Engineer: The target is the UPF0235 protein ENW02_01450 from a Candidatus Woesearchaeota archaeon, or possibly one domain of it.

Target sequence: MKIVTVKIKPNASETKILSQNENKLEVAVAAPPEQNKANIELLKFLTKHFKSKVKIIRGLHSREKIIKID

Starting nanobody: QVQLVESGGGLVQSGDSLRLSCTASGRISDFDPVGWYRQAPGKRRELVADINDEGFIEYADSVKGRFTISRDNTKDTVYLQMNSLKPEDTAVYYCNAMDFEKFAAYWGKGTQVTVSS

Where is the site?

Analyst: It spans a target helix bearing Ile40, Leu43, Lys44 and Thr47, the preceding loop from Glu34 to Asn36, and a stretch of strand and loop from Lys53 to His61. All structures and binding outcomes here are computed, not measured. Numbering runs sequentially along each chain, without an antibody scheme.

Engineer: What does alanine 105 to asparagine do in the binder's CDR3?

Analyst: Predicted binding is essentially unchanged. Neither version has a reliable placement on the target, so there are no contacts to compare. The start remains the incumbent, the best design so far.

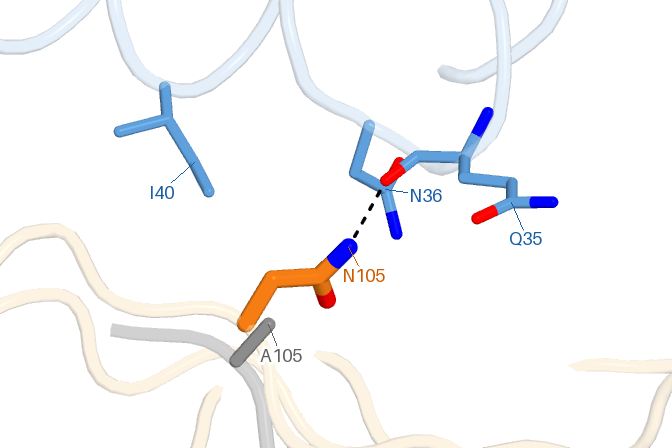
Alanine 105 to asparagine, with the old side chain gray, the new one orange, and target Gln35, Asn36 and Ile40 blue. Only one of the repeated predictions is pictured each time, with dashes for its possible hydrogen bonds; the text goes by what most predictions agree on, which may be fewer bonds.

Engineer: And asparagine 52 to histidine in CDR2, with phenylalanine 103 to valine in CDR3?

Analyst: The pair is predicted to weaken binding. The placement is still uncertain, and neither substitution can be blamed alone.

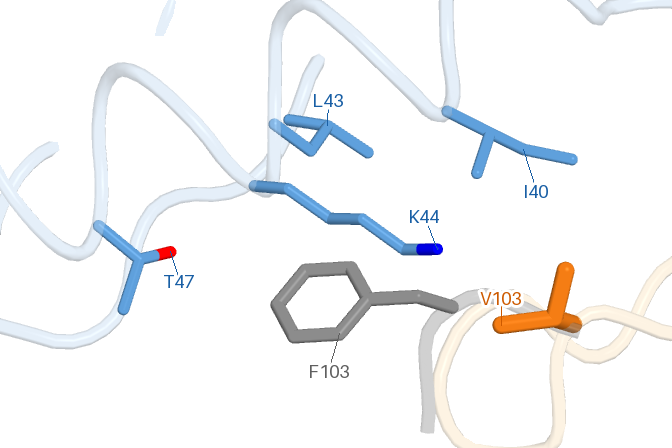
Phenylalanine 103 to valine, with target Ile40, Leu43, Lys44 and Thr47.

Engineer: What about glutamate 101 to valine with phenylalanine 103 to aspartate, both in CDR3?

Analyst: That is a poorer predicted binder than the incumbent, again without dependable contacts to explain why.

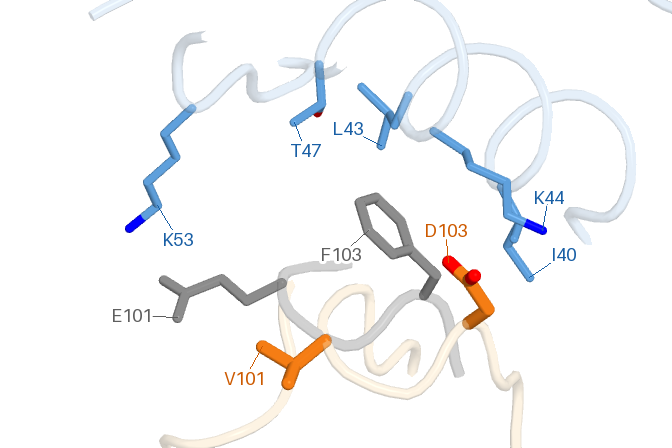
Glutamate 101 to valine and phenylalanine 103 to aspartate, with target Leu43, Lys44, Thr47 and Lys53.

Engineer: And phenylalanine 103 to glutamine alone?

Analyst: Predicted binding is weaker. The complex remains unresolved, but this isolated substitution suggests that the aromatic ring supplies something a polar amide cannot.

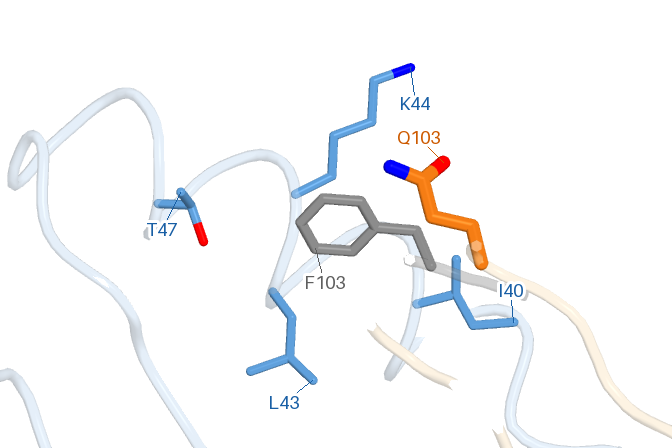
Phenylalanine 103 to glutamine, with target Ile40, Leu43, Lys44 and Thr47.

Engineer: How does phenylalanine 56 to arginine fare in CDR2?

Analyst: It is predicted to strengthen binding and becomes the incumbent. The binder now has a credible placement, with its Arg56 lying against target Arg58. Arginines can stack their flat ends, but both are positive, so this contact does not readily explain the gain.

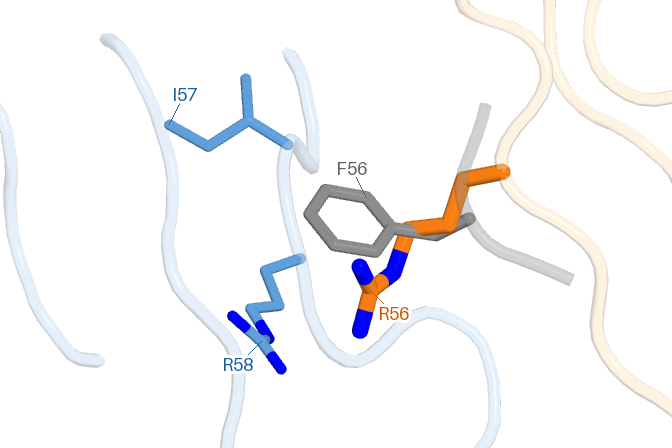
Phenylalanine 56 to arginine, with target Ile57 and Arg58.

Engineer: With that carried forward, what about methionine 98 to leucine and phenylalanine 100 to isoleucine in CDR3?

Analyst: Predicted binding is much weaker, and the placement becomes uncertain again. In the incumbent, Met98 rests against target Asn36 and Ile40, while binder Phe100 covers target Asn36, Asn39, Ile40, Leu43 and Leu60. Shorter, branched side chains may fill that surface poorly, though this trial cannot separate them.

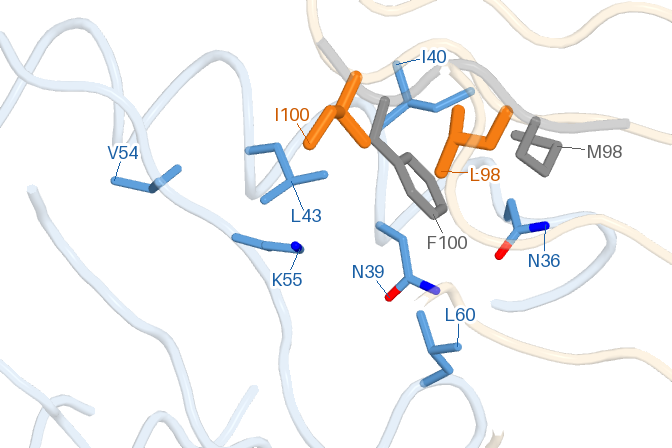
Methionine 98 to leucine and phenylalanine 100 to isoleucine, with target Asn36, Ile40, Leu43 and Leu60.

Engineer: And aspartate 32 to tyrosine with proline 33 to isoleucine, in CDR1?

Analyst: That gives a far poorer predicted binder, with no trustworthy placement. The incumbent's Asp32 forms a salt bridge with target Lys55, and its Pro33 touches target Leu60. Lost charge, added bulk or both could be responsible.

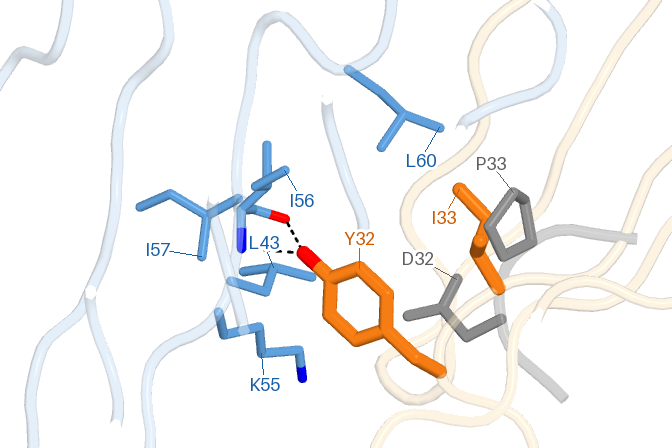
Aspartate 32 to tyrosine and proline 33 to isoleucine, with target Lys55 and Leu60.

Engineer: What does methionine 98 to leucine do by itself?

Analyst: It is predicted to weaken binding greatly. Where methionine meets target Asn36 and Ile40, leucine leaves no well-defined complex. In this incumbent, the flexible, unbranched chain seems to matter.

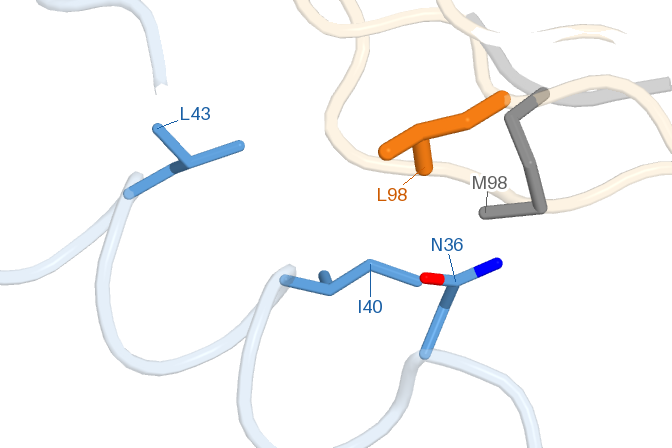
Methionine 98 to leucine, with target Asn36, Ile40 and Leu43.

Engineer: And arginine 56 to serine?

Analyst: Predicted binding is weaker. Serine removes the positive charge beside target Arg58 but finds no lasting contact. Binder Asn96 gains a hydrogen bond to target Asn36, while binder Phe100 leaves target Asn36, Asn39 and Ile40. Arginine's packing may be worth more than its charge costs.

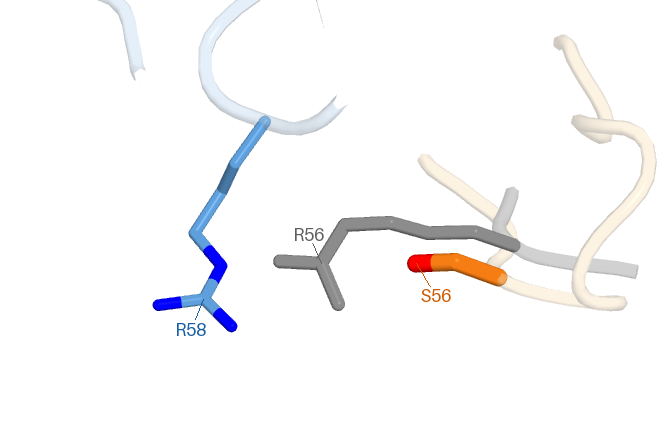
Arginine 56 to serine, with target Arg58.

Engineer: What about proline 33 to valine in CDR1?

Analyst: Predicted binding is much stronger, making this the incumbent. Valine touches target Leu60 as proline does, so the contact changes lie elsewhere. Binder Asn96 gains a hydrogen bond to target Asn36, binder Met98 reaches target Leu60, and binder Phe100 trades target Asn36 and Asn39 for Lys55. Framework Tyr37 loses contact with target Gln35. Replacing the rigid proline may let the loops settle differently. The earlier isoleucine might do likewise, but it is bulkier and comes paired with another substitution.

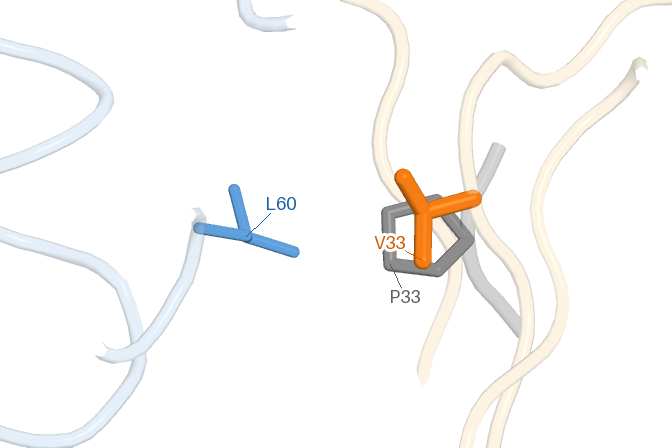
Proline 33 to valine, with target Leu60.

Engineer: On that design, how do phenylalanine 103 to tyrosine and alanine 104 to leucine fare in CDR3?

Analyst: Together they make a much poorer predicted binder. Binder Phe103 lies along target Leu43, Lys44 and Thr47, whereas tyrosine misses Thr47. Leucine, like alanine, only grazes target Ile40, and binder Asn96 loses its hydrogen bond. Either the hydroxyl or the larger neighbour could disturb the fit against the helix.

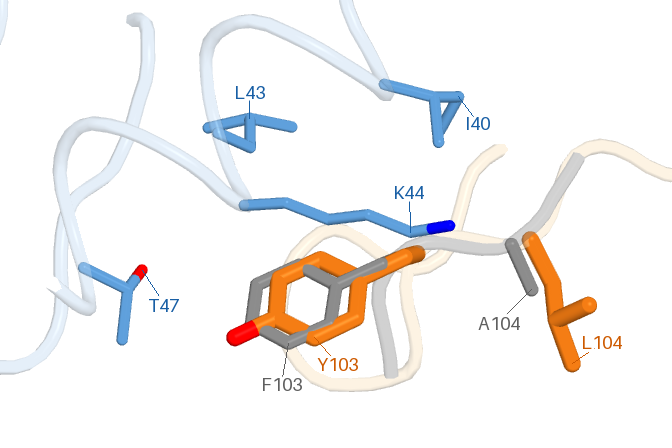
Phenylalanine 103 to tyrosine and alanine 104 to leucine, with target Ile40, Leu43, Lys44 and Thr47.

Engineer: And methionine 98 to leucine together with alanine 105 to asparagine?

Analyst: The pair is predicted to strengthen binding, and both join the incumbent. Binder Leu98 keeps target Asn36 and Leu60 but gives up Ile40. Binder Asn105 settles against that isoleucine, which alanine only brushes, and hydrogen-bonds to the backbone of target Gln35. Neither substitution helps alone in the earlier designs, so they may complement each other or depend on binder Val33.

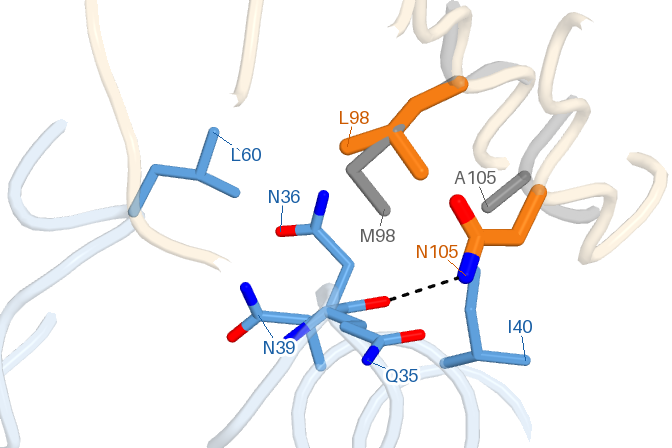
Methionine 98 to leucine and alanine 105 to asparagine, with target Gln35, Asn36, Ile40 and Leu60.

Engineer: What does phenylalanine 100 to tryptophan do?

Analyst: It weakens predicted binding. Tryptophan keeps the contacts with target Leu43, Lys55, Ile56 and Leu60 and adds Asn39 and Ile40, but binder Asp53 loses its salt bridge to target Lys55. The larger ring may shift its surroundings, so touching more need not mean fitting better.

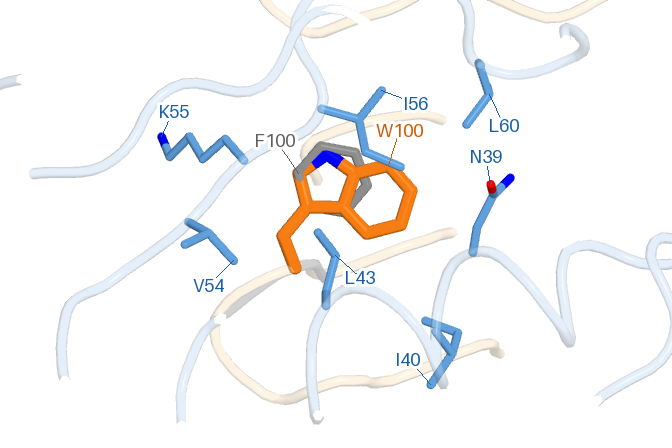
Phenylalanine 100 to tryptophan, with target Asn39, Ile40, Leu43, Lys55, Ile56 and Leu60.

Engineer: And glutamate 101 to glycine?

Analyst: Predicted binding is about the same, and the incumbent stays. Glutamate lies against target Lys53 and forms a salt bridge, while glycine makes no consistent contact. That bridge apparently adds little, perhaps because water competes for the charges.

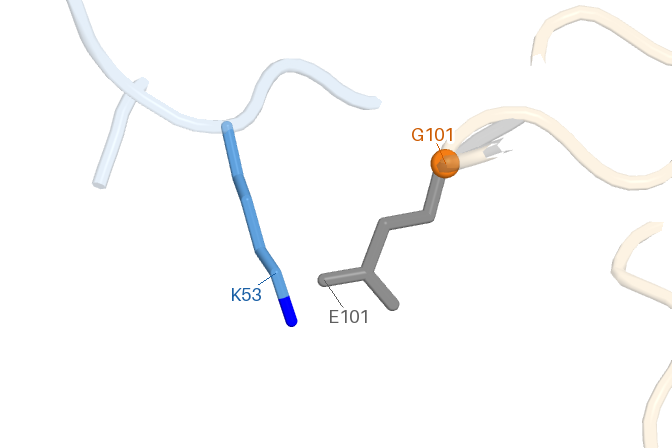
Glutamate 101 to glycine, with target Lys53.

Engineer: How about leucine 98 to phenylalanine with phenylalanine 103 to threonine?

Analyst: This is a far poorer predicted binder. Binder Phe98 gains target Asn39, Ile40 and Leu43 but leaves Leu60, and binder Thr103 falls short of target Thr47. Binder Asp50 gains packing against target His61, yet binder Tyr37 and Asn96 lose their hydrogen bonds to target Asn36. Crowding near that asparagine or thinner cover of the helix could account for the loss.

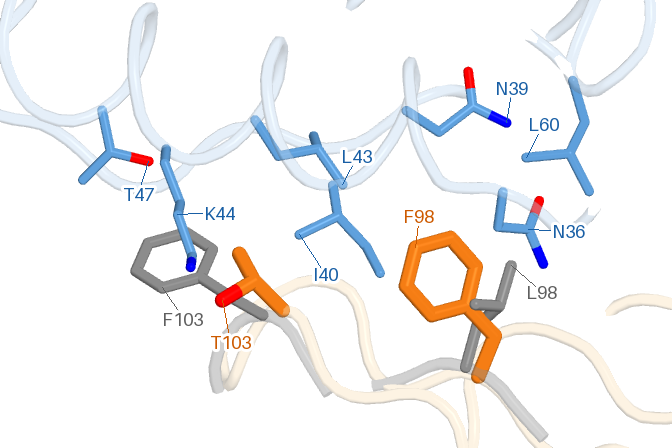
Leucine 98 to phenylalanine and phenylalanine 103 to threonine, with target Asn36, Leu43, Thr47 and Leu60.

Engineer: And phenylalanine 100 to serine?

Analyst: Predicted binding is far weaker. Serine retains only target Leu43, losing Lys55, Ile56 and Leu60. The binder also loses Asp32's salt bridge, Tyr37's hydrogen bond and Arg45's contact with target Gln35. New contacts from binder Leu98 and Asn105 do not compensate, suggesting that the ring anchors the wider interface.

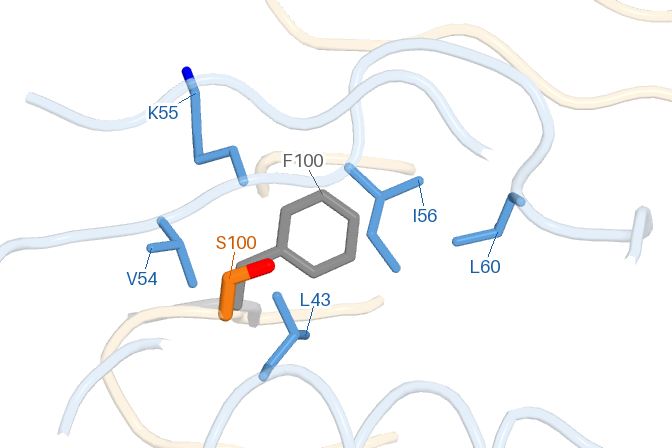
Phenylalanine 100 to serine, with target Leu43, Lys55, Ile56 and Leu60.

Engineer: What about aspartate 32 to asparagine?

Analyst: Predicted binding holds roughly level, so the incumbent remains. Neutral asparagine only skims target Lys55, and binder Phe100 loses target Leu60. However, binder Glu54 now forms a salt bridge to that lysine, possibly replacing the aspartate's.

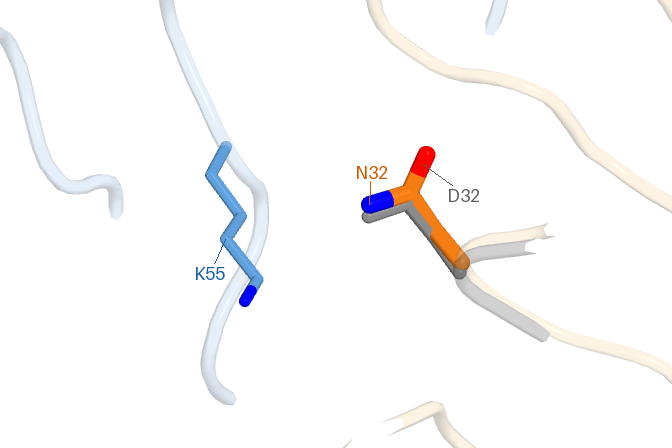
Aspartate 32 to asparagine, with target Lys55.

Engineer: Which design is best overall?

Analyst: The one carrying proline 33 to valine, phenylalanine 56 to arginine, methionine 98 to leucine and alanine 105 to asparagine. It is a far better predicted binder than the start, with a confidently modelled interface.

Final sequence: QVQLVESGGGLVQSGDSLRLSCTASGRISDFDVVGWYRQAPGKRRELVADINDEGRIEYADSVKGRFTISRDNTKDTVYLQMNSLKPEDTAVYYCNALDFEKFANYWGKGTQVTVSS

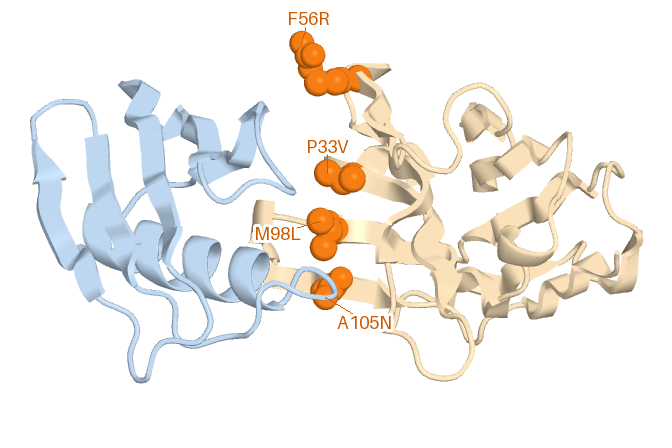
The final complex, with the target pale blue, the binder pale orange, and side chains that differ from the start as orange spheres.

Engineer: What does this target want from a binder?

Analyst: The predictions favor phenylalanine at binder position 100, against target Leu43, Ile56 and Leu60, and at binder position 103, along the helix. Elsewhere in the binder, they prefer valine to proline at 33, arginine at 56 despite the neighbouring positive charge, and Leu98 when accompanied by Asn105 and Val33.

Around that core, the favored design offers polar partners. Binder Tyr37 and Asn96 hydrogen-bond to target Asn36, binder Asn105 to the backbone of target Gln35, and binder Asp50 to target His61. Binder Asp32 and Asp53 pair with target Lys55, and framework Arg44 with target Glu34. The binder's charge at either 32 or 101 appears dispensable.

The predictions argue against serine or tryptophan at binder position 100, glutamine at 103, serine at 56, and Leu98 without its companions. Every combination that replaces binder Phe103 is also disfavored.